Side-chain replacements in a minibinder against DELTA-sagatoxin-Srs1a

Target, DELTA-sagatoxin-Srs1a: MASNLAVDAALTVGTEVAGLIPTHRQCSVLMTNKCSNYSLCNLSLHSDSGSCTEPLPLTIDPSKTGNALFTKTPNTARGAVGVFTYNLLNQSTNASTEKIAVMFSVPYDYNLYSNWFAVGIFDKSVLCDRDLYYRMYNNTGTFDRKKAGQNIEYKKDNVTITAMMTDTFQPVLQVEVKDN

Starting binder, 73 residues: MTDQEIAEDLGQRARARQAAIERHYGVVAEIRQTLRIVTLSDGRVVLELNAEIEFEGPNGIQRFTNPFEEELN

The site centres on the target strand from Ser44 to Asp48, which pairs with the binder's third strand. Target Leu43, Leu45, Pro55, Leu56 and Leu58 offer nonpolar surface, while target Arg78 and Arg130 supply positive charge. Every structure here, and every gain, loss or tie, is a computational estimate rather than a measurement. Each mutant is made from, and compared with, the current lead, initially the starting binder.

1. Q: Does I61P make this binder stickier to the target? A: No, it is predicted to be about equally sticky. Isoleucine and proline at this third-strand position both only graze target Asn42. The binder shifts in its placement, and the replacement is not kept.

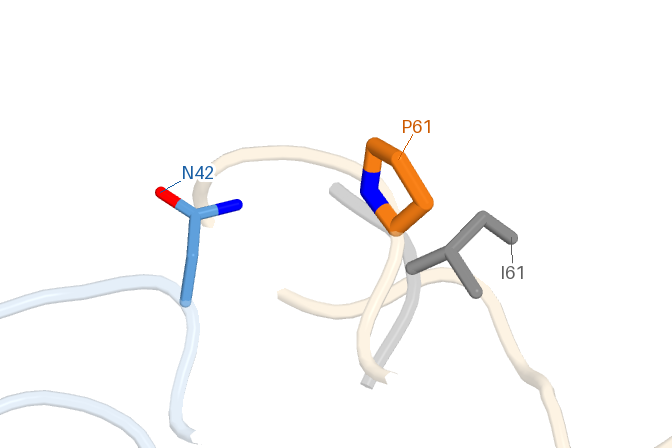
I61P beside target Asn42, with the old side chain gray, the new one orange and target residues blue. Dashes in these pictures mark polar contacts in a single prediction; the text goes by what most predictions agree on, which may be fewer bonds.

2. Q: Does Y25L confer improved recognition of the target? A: No, predicted recognition worsens. Tyr25, in the binder's first helix, rests against target Pro55, Leu56 and Leu58 and hydrogen-bonds to the Leu56 backbone. The mutant cannot be placed reliably, perhaps because leucine lacks tyrosine's reach and hydroxyl.

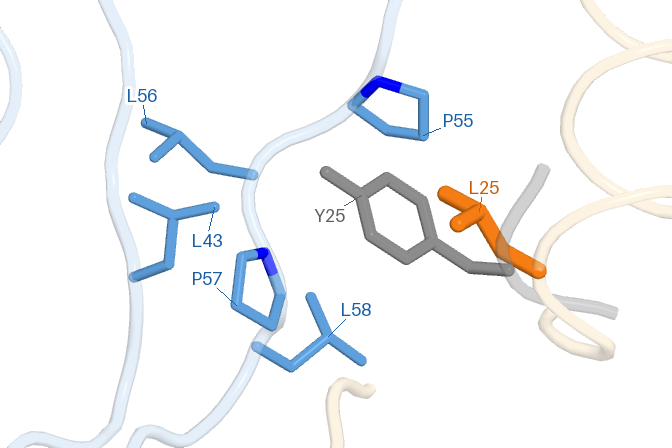
Y25L overlaid on the earlier pose, with target Leu43 and Pro55 through Leu58.

3. Q: Evaluate R63P with T65I: better binder, worse binder, or equivalent? A: Worse, as modelled. Binder Arg63 and Thr65 pair with the target strand and hydrogen-bond to the target's Cys128 backbone and His46, respectively. No dependable complex emerges. Proline lacks the backbone NH used in strand pairing and isoleucine has no hydroxyl, so either could be responsible.

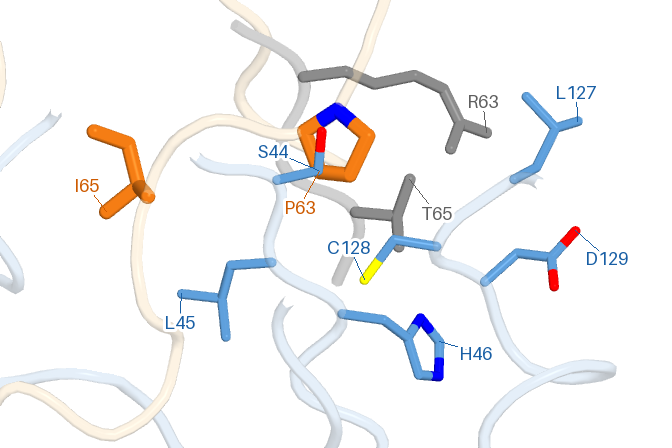
R63P and T65I overlaid on the earlier pose, near target Leu45, His46 and Cys128.

4. Q: Categorise Y25R with E48W: affinity-enhancing, affinity-reducing, or affinity-neutral. A: Affinity-reducing, by prediction. The binder gives up both the tyrosine covering the nonpolar patch and second-strand Glu48, which forms a salt bridge with target Arg130. The mutant's placement is uncertain, and the two effects cannot be separated.

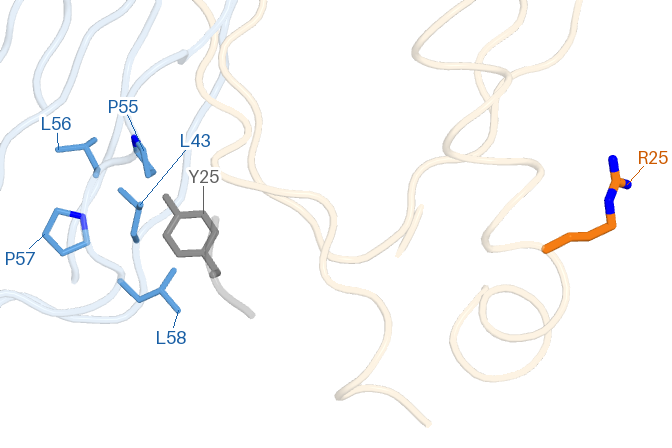
Y25R overlaid on the earlier pose, near target Pro55, Leu56 and Leu58.

5. Q: Can you tell me whether R17H with Y25Q improves or worsens binding? A: It worsens predicted binding, leaving no trustworthy arrangement. Binder Arg17, in the first helix, only brushes target Ser51 and Cys52. Losing the Tyr25 ring from the nonpolar patch therefore seems the likelier cause, though neither replacement is isolated.

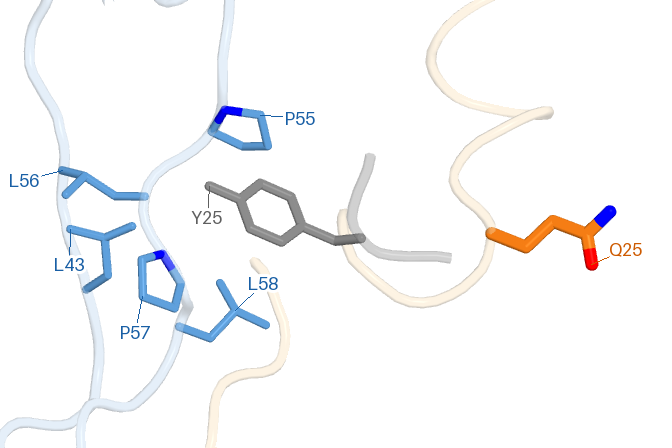
Y25Q overlaid on the earlier pose, near target Pro55, Leu56 and Leu58.

6. Q: Does E48Y make this binder stickier? A: No, it is computed to be less sticky. Neutral tyrosine cannot reproduce the salt bridge from binder Glu48 to target Arg130, and the mutant finds no convincing position. This single replacement suggests that the negative charge matters.

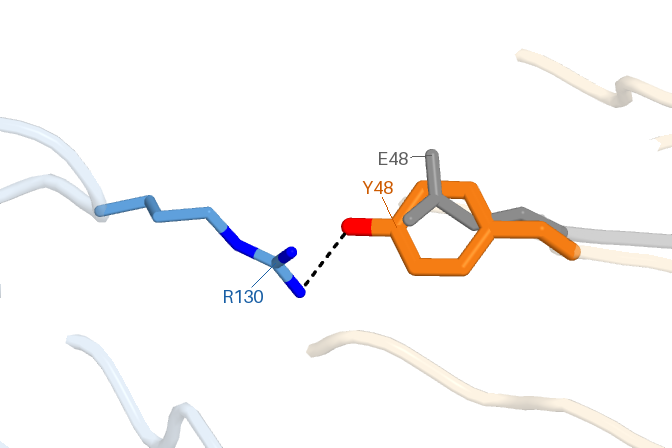
E48Y with target Arg130.

7. Q: Does F64R confer improved recognition? A: No, modelled recognition worsens. Binder Phe64 sits in the third strand against target Leu43 and Leu45. With arginine, the bound arrangement is unclear; burying a charge against leucines is probably costly.

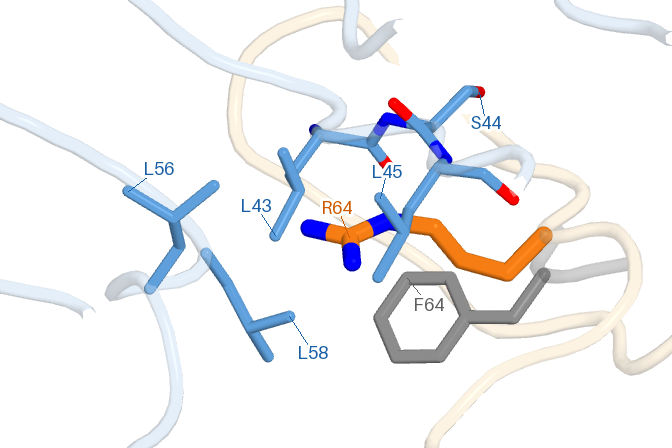
F64R overlaid on the earlier pose, near target Leu43, Leu45, Leu56 and Leu58.

8. Q: Evaluate R13N with P67V: better, worse, or equivalent? A: A better binder by prediction, and now the current lead. Binder position 13, in the first helix, makes no lasting contact either way. Third-strand Pro67 leans on target Asp48; valine keeps that contact, reaches target Arg130 and adds a backbone hydrogen bond with target Ser47. Its backbone NH plausibly extends the strand pairing, although R13N may contribute.

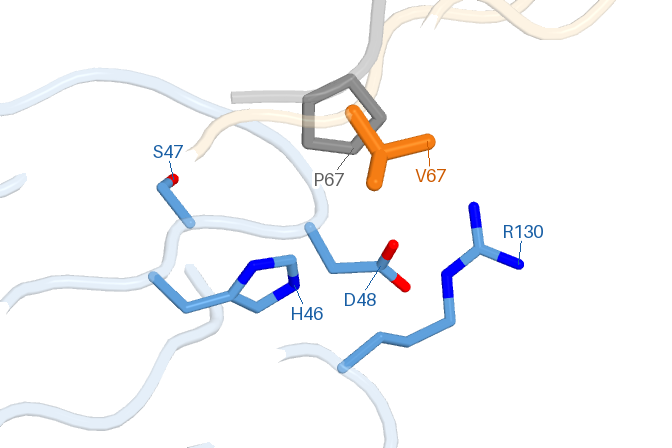
P67V with target His46, Ser47, Asp48 and Arg130.

9. Q: Categorise N66D: affinity-enhancing, affinity-reducing, or affinity-neutral. A: Computed to be affinity-enhancing, so it is kept. Binder Asn66, in the third strand, only skims target Ser47 and Gly50, whereas aspartate hydrogen-bonds to Ser47. A carboxylate is a strong hydrogen-bond acceptor, which may explain the gain.

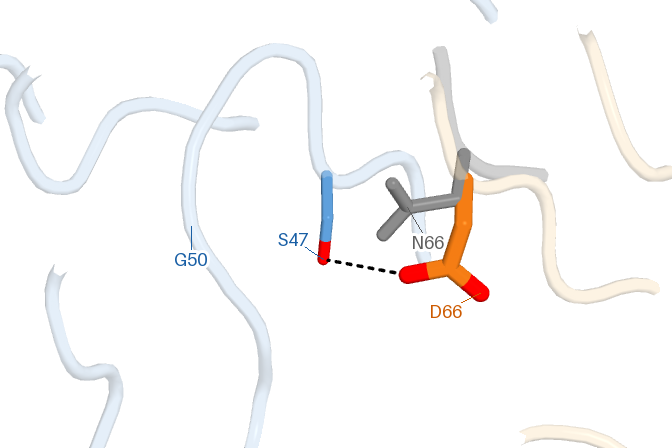
N66D with target Ser47 and Gly50.

10. Q: Does R17D with E69D improve or worsen binding? A: It is expected to worsen it. In the current lead, Arg17 hydrogen-bonds to the target's Cys52 backbone; aspartate loses this and merely grazes target Gly50. Third-strand Asp69 keeps glutamate's salt bridge with target Arg78 and also meets target Thr76. Binder Glu48 and Phe68 gain contacts with target Arg78 and Gly50, respectively, but these apparently do not compensate.

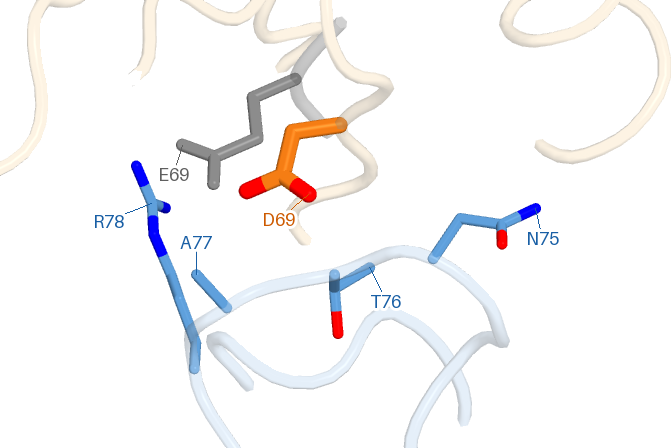
E69D with target Asn75 through Arg78.

11. Q: Does I37T with Q62S make this binder stickier? A: Yes, far stickier in prediction, and both are kept. First-strand position 37 has no persistent target contact. Third-strand Ser62 retains glutamine's hydrogen bond to the target's Leu43 backbone but gives up packing against target Asn42 and Leu58. Meanwhile, binder Arg63 gains a backbone hydrogen bond to target Ser44, and binder Phe64 settles against that serine. The smaller side chain may let the strands fit together better, though Q62S is not tested alone.

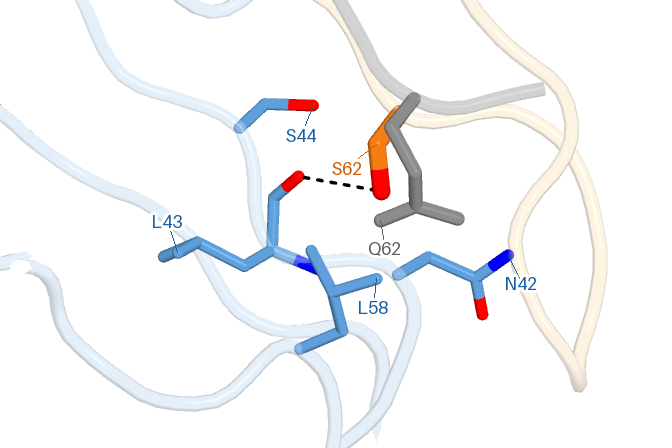
Q62S with target Asn42, Leu43, Ser44 and Leu58.

12. Q: Does R17P with E48H confer improved recognition? A: No, computed recognition worsens. Binder position 17 loses its contact with target Ser51, and binder His48 only brushes target Arg130, where glutamate forms a salt bridge. The missing charge, proline's tendency to disrupt helices, or both could explain this.

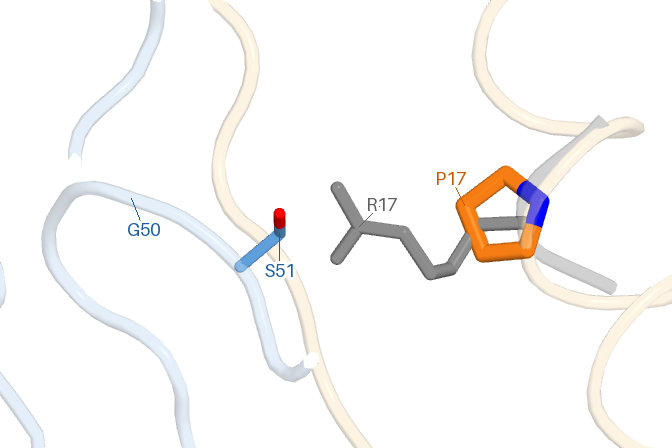
R17P with target Gly50 and Ser51.

13. Q: Evaluate R36F with F64M: better, worse, or equivalent? A: Roughly equivalent, as modelled, so the current lead stands. Replacing first-strand Arg36 removes a positive charge near target Arg130, which phenylalanine scarcely reaches. Binder Met64 still covers target Leu43 and Leu45 but not Ser44, and binder Arg17 loses target Ser51. Methionine seems tolerable, though opposing effects could cancel.

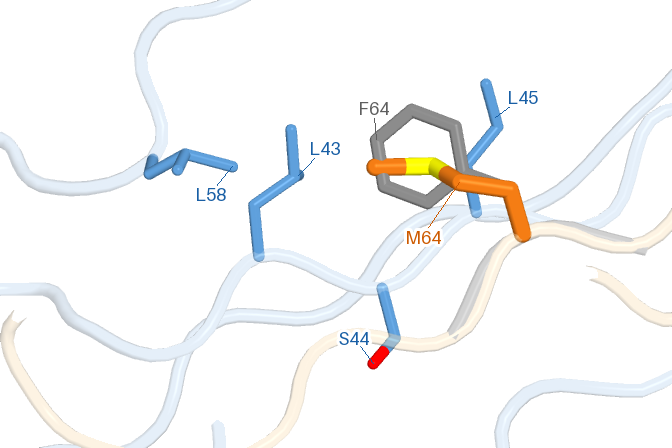
F64M with target Leu43, Ser44, Leu45 and Leu58.

14. Q: Categorise E56L with I61P: affinity-enhancing, affinity-reducing, or affinity-neutral. A: Predicted to be affinity-enhancing, and both join the current lead. Second-strand position 56 makes no lasting target contact, and binder position 61 has a backbone hydrogen bond to target Asn42 before and after. Binder Arg17, Tyr25 and Pro58 lose packing against target Ser51, Pro55 and Leu58, respectively. The contacts do not explain the gain. I61P alone is neutral in the starting binder, so E56L or the changed background may matter.

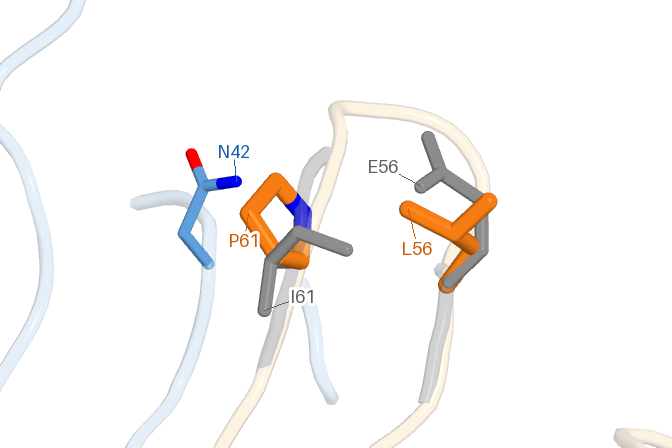
I61P and E56L with target Asn42.

15. Q: Can you tell me whether H24W with F64D improves or worsens binding? A: It greatly worsens predicted binding. First-helix His24 lies against target Pro55, and binder Phe64 against target Leu43, Ser44 and Leu45. Neither new residue holds a contact, and the binder adopts a different pose. As with F64R, charge probably suits the leucines poorly, though the bulky tryptophan may share the blame.

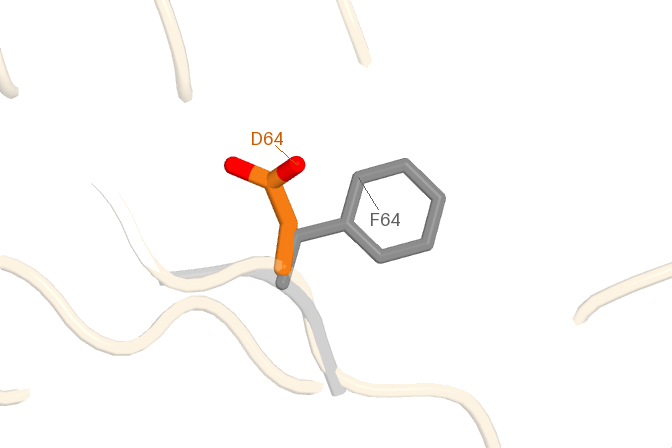
F64D with the old binder overlaid on the new pose and no target residue close enough to draw.

16. Q: Does S62A with E69T make this binder stickier? A: No, it is modelled as less sticky. Binder Ala62 loses the hydrogen bond to target Leu43, and binder Thr69 the salt bridge with target Arg78. Neighbouring contacts with target Asn42 and Ser44 also disappear. These losses appear to outweigh renewed contacts from binder Arg17 and Tyr25 to target Cys52 and Pro55.

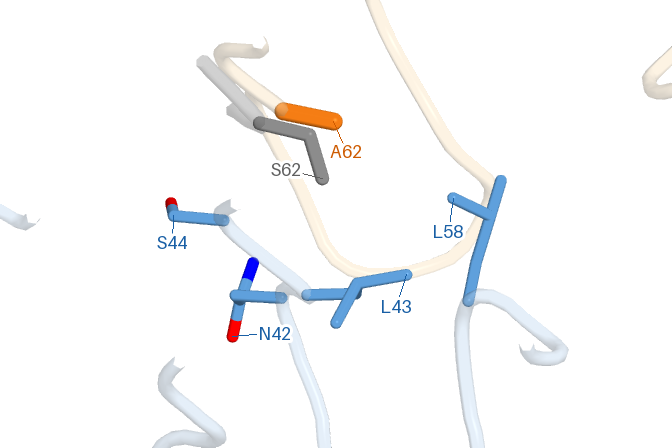
S62A with target Asn42, Leu43, Ser44 and Leu58.

17. Q: Does G60N with T65F confer improved recognition? A: No, predicted recognition worsens sharply. Binder Phe65 preserves the strand pairing but trades threonine's hydrogen bond to target His46 for packing. In the binder's loop, Asn60 makes a backbone hydrogen bond to target Asn42, which glycine only grazes. However, the binder shifts, and its Asn59 loses target Cys41, Asn42 and Thr59. Either the larger ring or the loss of glycine's flexibility could be the cause.

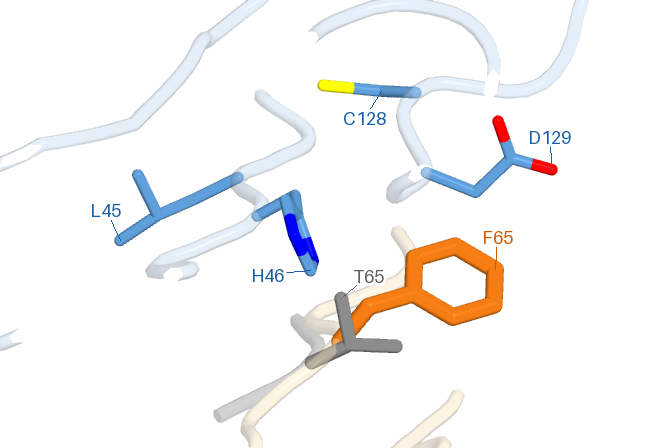
T65F with target Leu45, His46, Cys128 and Asp129.

The best design overall is mutant 14, carrying R13N, I37T, E56L, I61P, Q62S, N66D and P67V. It is predicted to bind far better than the starting binder, and its interface is modelled with confidence.

Final binder: MTDQEIAEDLGQNARARQAAIERHYGVVAEIRQTLRTVTLSDGRVVLELNAEIEFLGPNGPSRFTDVFEEELN

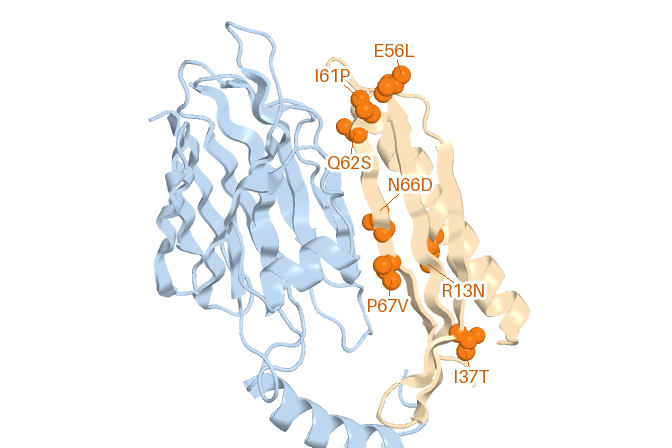
The final complex, with the target pale blue, the binder pale orange and side chains that differ from the start as orange spheres.

The predictions favor a binder whose third strand pairs with target Leu45 and Ser47 through positions 63, 65 and 67, with valine apparently preferable to proline at 67. Along that strand they favor small, polar Ser62, a large nonpolar residue at 64 and Thr65 facing target His46. Binder Asp66 helps when introduced, although its hydrogen bond is not among the final contacts. Around the strand, they favor binder Tyr25 and Phe55 against target Leu58, Asn59 anchoring the binder's loop, and glutamates at 48 and 69 facing target Arg130 and Arg78. They disfavor replacing Tyr25, removing the acid at 48 and placing charge at 64. On the weaker evidence of paired replacements, they also disfavor proline at 17 or 63, losing the acid at 69, replacing Gly60 and putting a bulky nonpolar side chain at 65.